Fitting a helical minibinder to BetI

A methionine stood out among the leucines, valines and threonines of a mostly helical site on BetI, a bacterial transcriptional repressor. Nothing here was measured; every structure and outcome is a prediction.

Target: MADKRSDIVGAAMALVQEEGLSGLTQPRVAKRLELRQSHVTYYFPTRDDLLAAVTEQAVQQRVAALNTVRSPRTLPRKIAALAAVLIDPAQTRVLLALTQIADSTPTLRPHFRSLSGGIAPAATSLLQAAGADPTPEAIALLQTTSTGMAVVALATGQSDPAPLIALLTDLLASLPRSRKEQP

Starting 67-residue binder: MSPEERERLIEEAEREYYKQFGIIMKLFDKWLDDVGLTDPEGKEAAKRFLAENHKNAMEEIKEARRQ

A model of the two together, with the target as the first chain:
């Protein structure tokens, strides 16, 4: 019984990853889990109830995915880890869904706004590895440019991360060097 | 640090941000060509999307500094 709610949220997340927000409906979640729609509406009486749970999980999953950039120890490996997230259409569909939910459902905007704070450590790690100061401005440049790259990669059907890696390398090289450079 | 020194450093950081954004926009424009987004309307839409997100991010930074 306790796991049914999380199964429903998991199926909803899978639909978003596969098809984007337009694929997410309570009947389709029920069909995927082989449940009656009344079982789904028991846990999520309205679409907004389901969207709130999906939003929370989507933010957590995207924060975790982007923070994988922190584990590799070298700049090229960190860039490759970031590019792997940006080229993944499932990840970008989740980001686009979060944006659409925030636009259509204003009470959920705080969840969306928490995303940038949650991924700031990943941006900081990458900037420091590149020898740049992780100022709010540098973090914003990296986050917003990466978002634009992911959206365009999805829209153009890109599957090869190499052009993203090249652009990220050039982007990071264009930033001012930290005055606290390593000896 | 004096309030005058802090204000000067903030203004310098903001000036540097817009300079760096200009460089990044040129790199992004080139990358759009490389990934095959050559339609003029699509290209301009992608660049406008990027510019608006940067504008909104900078406004958030400025607002946080006023508090």
């Amino acid at each position: 019984m306790a796991d049914k709610r999380s199964d429903i949220v998991g199926a909803a997340m899978a639909l978003v990853q596969e098809e984007g927000l337009s694929g997410l409906t309570q009947p389709r979640v029920a069909k995927r889990l082989e449940l009656r729609q009344s079982h789904v509406t028991y846990y999520f009486p309205t679409r907004d109830d389901l969207l709130a749970a999906v939003t929370e999980q989507a933010v957590q999953q995207r924060v975790a995915a982007l923070n994988t950039v922190r584990s590799p120890r070298t700049l090229p490996r960190k860039i490759a880890a970031l590019a792997a997230v940006l080229i993944d259409p499932a990840q970008t569909r989740v980001l686009l869904a979060l944006t659409q939910i925030a636009d259509s459902t204003p009470t959920l905007r705080p969840h969306f706004r928490s995303l940038s704070g949650g991924i700031a450590p990943a941006a900081t790690s990458l900037l420091q590895a590149a020898g740049a100061d992780p100022t709010p401005e540098a973090i914003a440049l990296l986050q917003t440019t990466s978002t634009g790259m992911a959206v365009v990669a999805l829209a153009t059907g890109q599957s090869d991360p190499a052009p993203l890696i090249a652009l990220l390398t050039d982007l990071l090289a264009s930033l001012p060097r930290s005055r606290k450079e390593q000896p | 640090m004096s309030p005058e020194e802090r204000e000067r450093l903030i203004e310098e950081a903001e000036r540097e941000y817009y300079k760096q954004f200009g460089i990044i926009m040129k790199l992004f424009d080139k990358w759009l060509d490389d990934v095959g987004l050559t339609d003029p309307e699509g290209k301009e839409a992608a660049k406008r999307f990027l510019a608006e997100n940067h504008k909104n991010a900078m406004e958030e930074i400025k607002e946080a500094r006023r508090q």

The binder's first helix laid Y17, I24, F28 and W31 along the target from E137 past M149 to L167, while its second presented H54, I61 and R65. Each mutant was made from the best design so far, called the working design, and only improvements were carried forward. Below, edited residues belong to the binder and their partners to the target.

The first mutant, F28L+A57I, changed a phenylalanine resting on M149 and a second-helix alanine grazing A140 and T144. Predicted binding was greatly weakened. The binder could not be placed reliably, so no new contacts could be read. Lost ring packing or crowding by isoleucine may have been responsible.

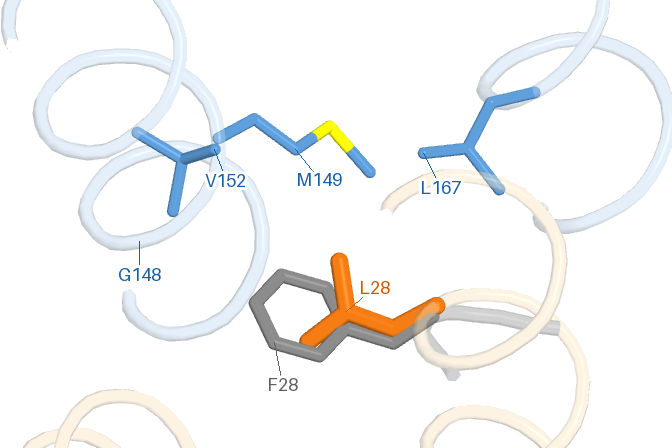
F28L beside target G148, M149, V152 and L167, with the old side chain gray, the new one orange and target residues blue. These views use one predicted model apiece and draw its polar contacts as dashes; the text counts only contacts that most of the models share.

I61H+R65Y replaced an isoleucine lying against P136 and E137 and an arginine salt-bridged to E137. It was predicted to reduce affinity. H61 touched P136 and A140, and Y65 hydrogen-bonded to E137. Added polarity at 61 or lost charge at 65 could have contributed.

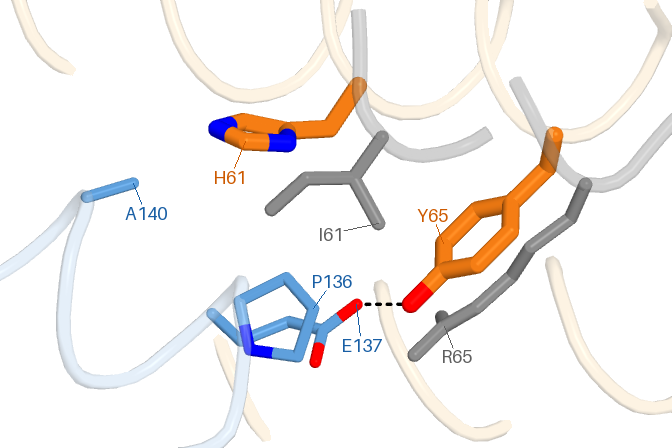
I61H+R65Y with target P136, E137 and A140.

D34E lengthened a first-helix acid that had no lasting partner. Modelled binding was probably indistinguishable from the working design's. E34 only brushed P163, apparently adding little.

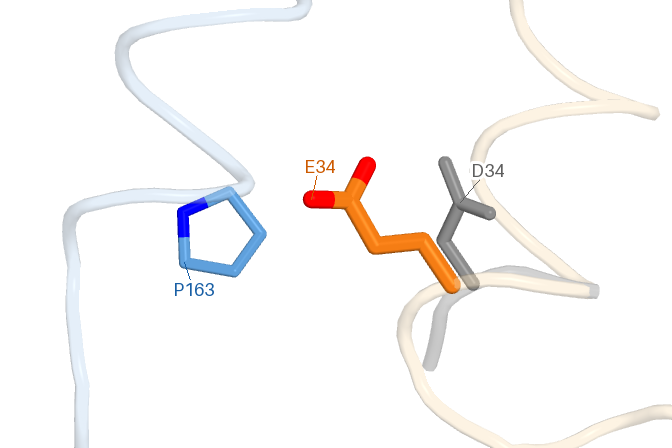
D34E near target P163.

Q20L+R65H altered a first-helix glutamine against P176 and the arginine paired with E137. Computed binding came out much weaker. L20 reached L141, L175 and P176, H65 hydrogen-bonded to E137, and binder I61 left P136. These shifts did not clearly explain so large a loss, and neither edit could be singled out.

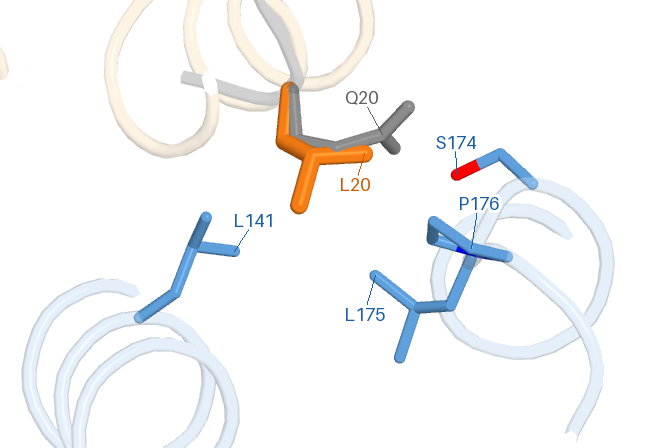
Q20L with target L141, S174, L175 and P176.

P3E+W31F changed a proline outside the interface and a tryptophan seated among M149, V152, P163, L164 and L167. The pair was predicted to enhance affinity greatly and became the working design. F31 kept those partners, while binder D34 and V35 gained P163 and Q20 gained L141, although V35 lost its backbone hydrogen bond to Q158. The smaller ring plausibly let the helix settle closer, but P3E may also have contributed.

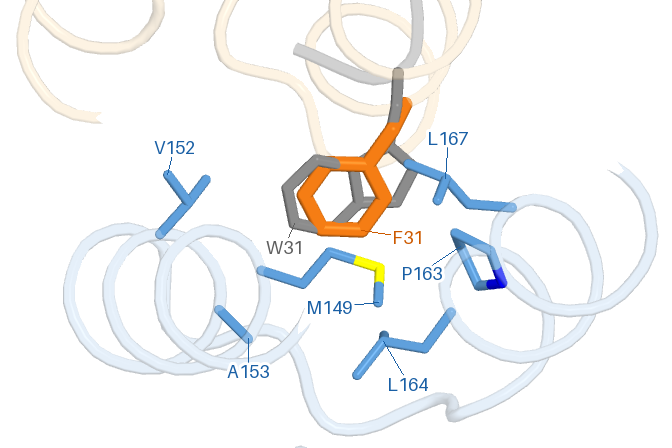
W31F among target M149, V152, P163, L164 and L167.

D34E was tried again, now with the aspartate against P163. Expected binding was about the same. E34 kept that contact, and proline offered no charge for a longer acid to reach.

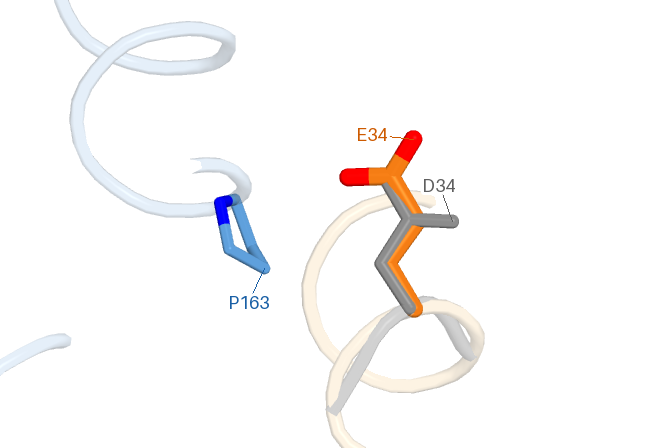
D34E beside target P163.

F31Y added a hydroxyl to the ring in the hydrophobic pocket around M149. Predicted binding was unchanged. Y31 retained the packing and hydrogen-bonded to the M149 backbone, perhaps only repaying the cost of taking the hydroxyl out of water.

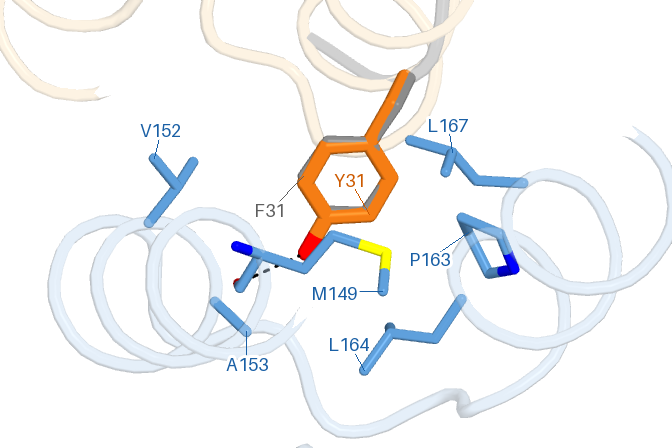
F31Y among target M149, V152, P163, L164 and L167.

H54A removed a ring that touched L141 and T144 and hydrogen-bonded to T144 and T145. It was predicted to enhance affinity and joined the working design. A54 scarcely reached T144, but binder F21, F49 and L50 gained contacts with L141, G148 and T144, respectively, while binder E16 left P176 and I61 left E137. The bulky, polar histidine had probably cost more in fit than its hydrogen bonds returned.

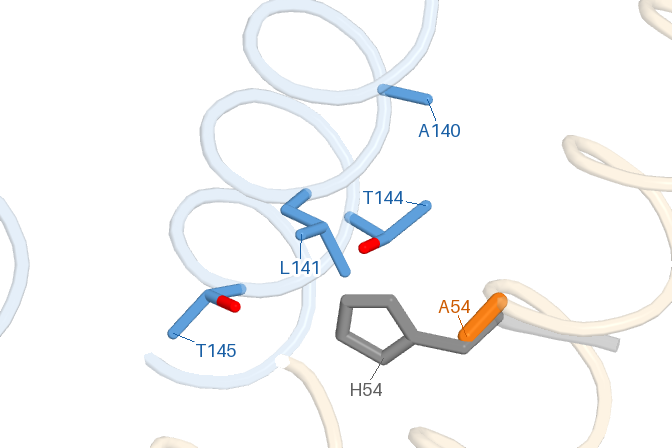
H54A with target A140, L141, T144 and T145.

L27F+R65W put aromatic rings in place of a first-helix leucine on D170 and L171 and the arginine paired with E137. Modelled binding was probably no different. F27 added S174, W65 leaned on E137, and binder L50 lost T144. The salt bridge therefore seemed dispensable, unless the new packing offset its loss.

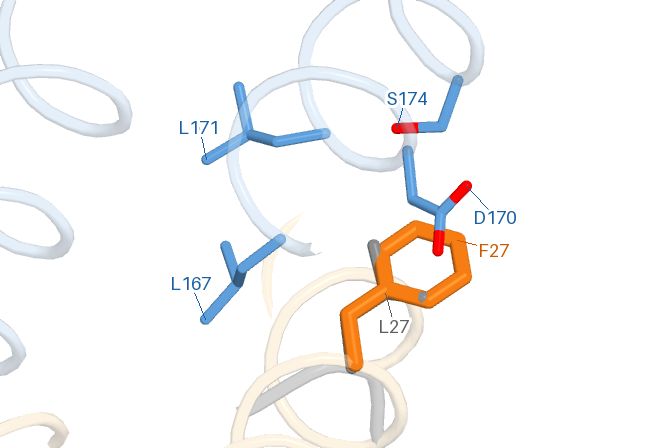
L27F with target L167, D170, L171 and S174.

F31Y revisited the ring beside M149, this time with A54 present. The prediction was for unchanged binding. The same hydrogen bond to the M149 backbone formed, again without apparent profit.

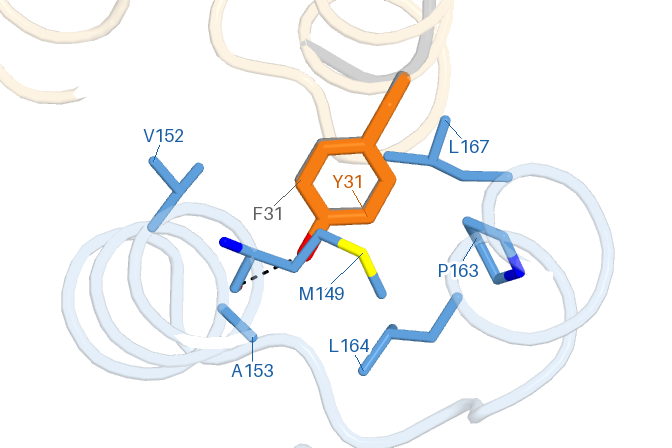
F31Y with target M149, V152, A153 and L167.

R8K+F21L changed two first-helix residues, an arginine with no steady partner and a phenylalanine on L141. It was predicted to preserve affinity. K8 stayed free and L21 still met L141, suggesting that this contact did not require a ring.

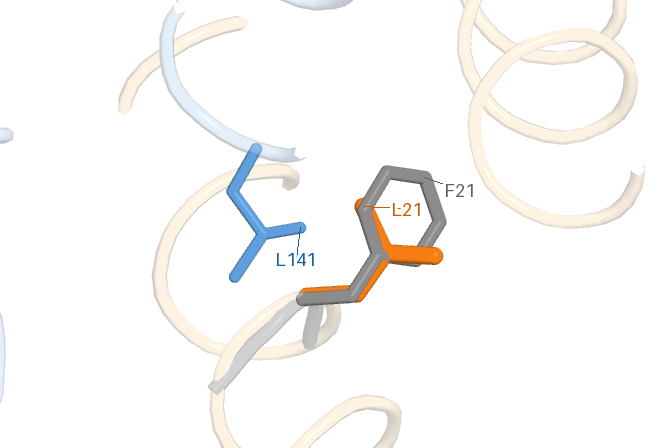
F21L beside target L141.

L27A+V35M shortened the leucine on D170 and L171 and lengthened a first-helix valine on Q158 and P163. Computed binding was hard to tell from the working design's. A27 merely skimmed L167, M35 added V152, A153 and L164, and binder F28 lost M149. Gains and losses may have cancelled.

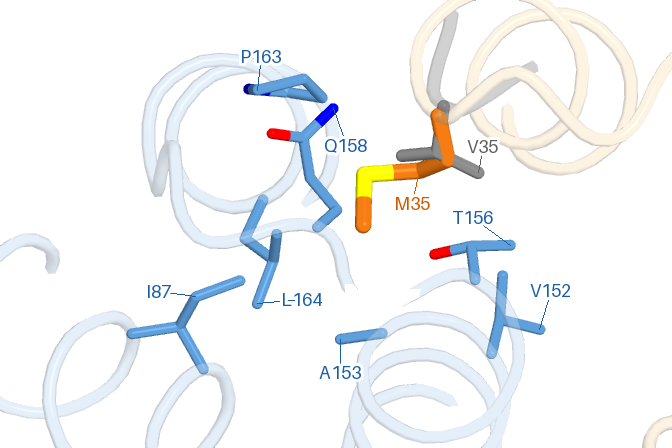
V35M with target V152, A153, Q158, P163 and L164.

I61L moved the branch of the side chain resting on P136. Predicted binding stayed level. L61 touched both P136 and E137, so either aliphatic shape seemed to serve.

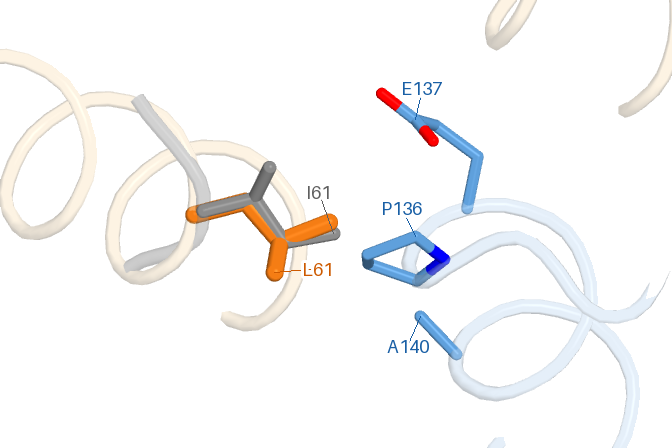
I61L with target P136, E137 and A140.

D34L+A54S replaced the acid on P163 and the alanine just reaching T144. The pair was expected to preserve affinity. L34 kept P163, S54 hydrogen-bonded to T144, and binder L27 gained L167. Serine was presumably small enough to make its bond without the crowding inferred for histidine.

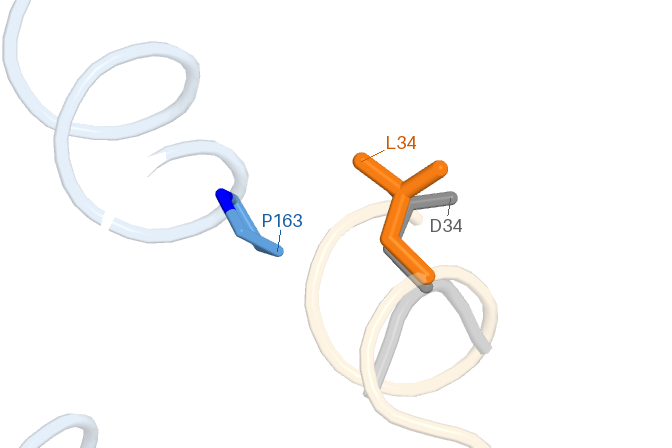
D34L beside target P163.

Y17I+F49A exchanged a tyrosine on E137 and L141 and a second-helix phenylalanine on T147, G148 and V151. The modelled complex was probably looser than the working design's. I17 kept only E137, A49 had no lasting partner, and binder I24 left T145. New contacts from binder I23, L27 and M58 apparently could not replace the lost hydrophobic cover, though which ring mattered more remained unresolved.

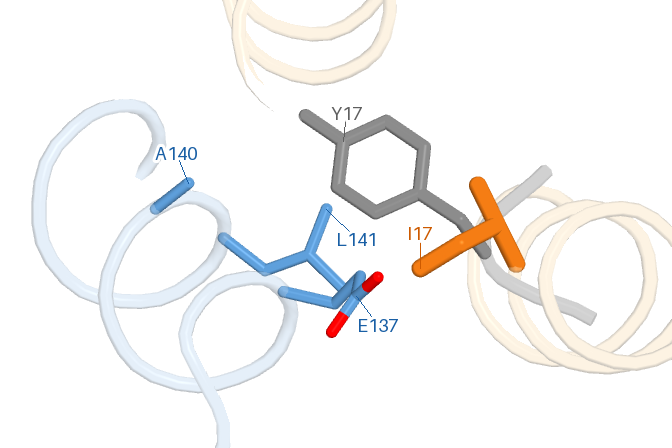
Y17I with target E137, A140 and L141.

L50E+R65K changed a second-helix leucine on T144 and T145 and the arginine bridging to E137. Predicted binding was essentially unchanged. E50 hydrogen-bonded to both threonines, K65 kept the salt bridge, and binder I61 regained E137. Threonine offers both a methyl and a hydroxyl, which may explain why either kind of neighbour suited it.

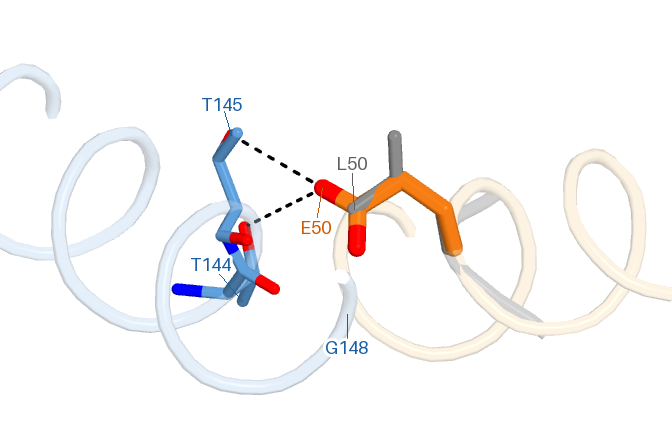
L50E with target T144, T145 and G148.

The best design overall was P3E+W31F+H54A, predicted to bind far better than the start, with a confidently modelled interface.

Final sequence: MSEEERERLIEEAEREYYKQFGIIMKLFDKFLDDVGLTDPEGKEAAKRFLAENAKNAMEEIKEARRQ

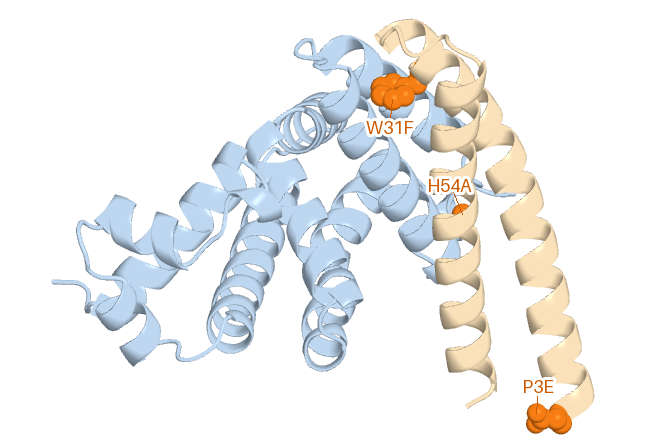
The whole final complex, with the target pale blue, the binder pale orange and the side chains changed by P3E+W31F+H54A as orange spheres.

The predictions favored a broad hydrophobic face on the binder. Y17, F21 and I24 covered target L141, F28 and F31 gathered around target M149 and L167, and F49 lay across target T147, G148 and V151. At the edges, binder Q20 hydrogen-bonded to target S174, and binder R65 paired with target E137. Binder position 31 did best with phenylalanine or tyrosine, although tryptophan was only replaced alongside P3E, and position 54 wanted something small, such as alanine or serine. Positions 21, 27, 34, 35 and 50 tolerated the substitutions tried, 61 accepted leucine, and 65 accepted lysine or tryptophan, mostly within paired edits. The combinations to avoid were F28L+A57I and Y17I+F49A, which stripped rings from the packed face, and Q20L+R65H and I61H+R65Y, which reworked its edges. Close nonpolar fit appeared to count for more than extra hydrogen bonds.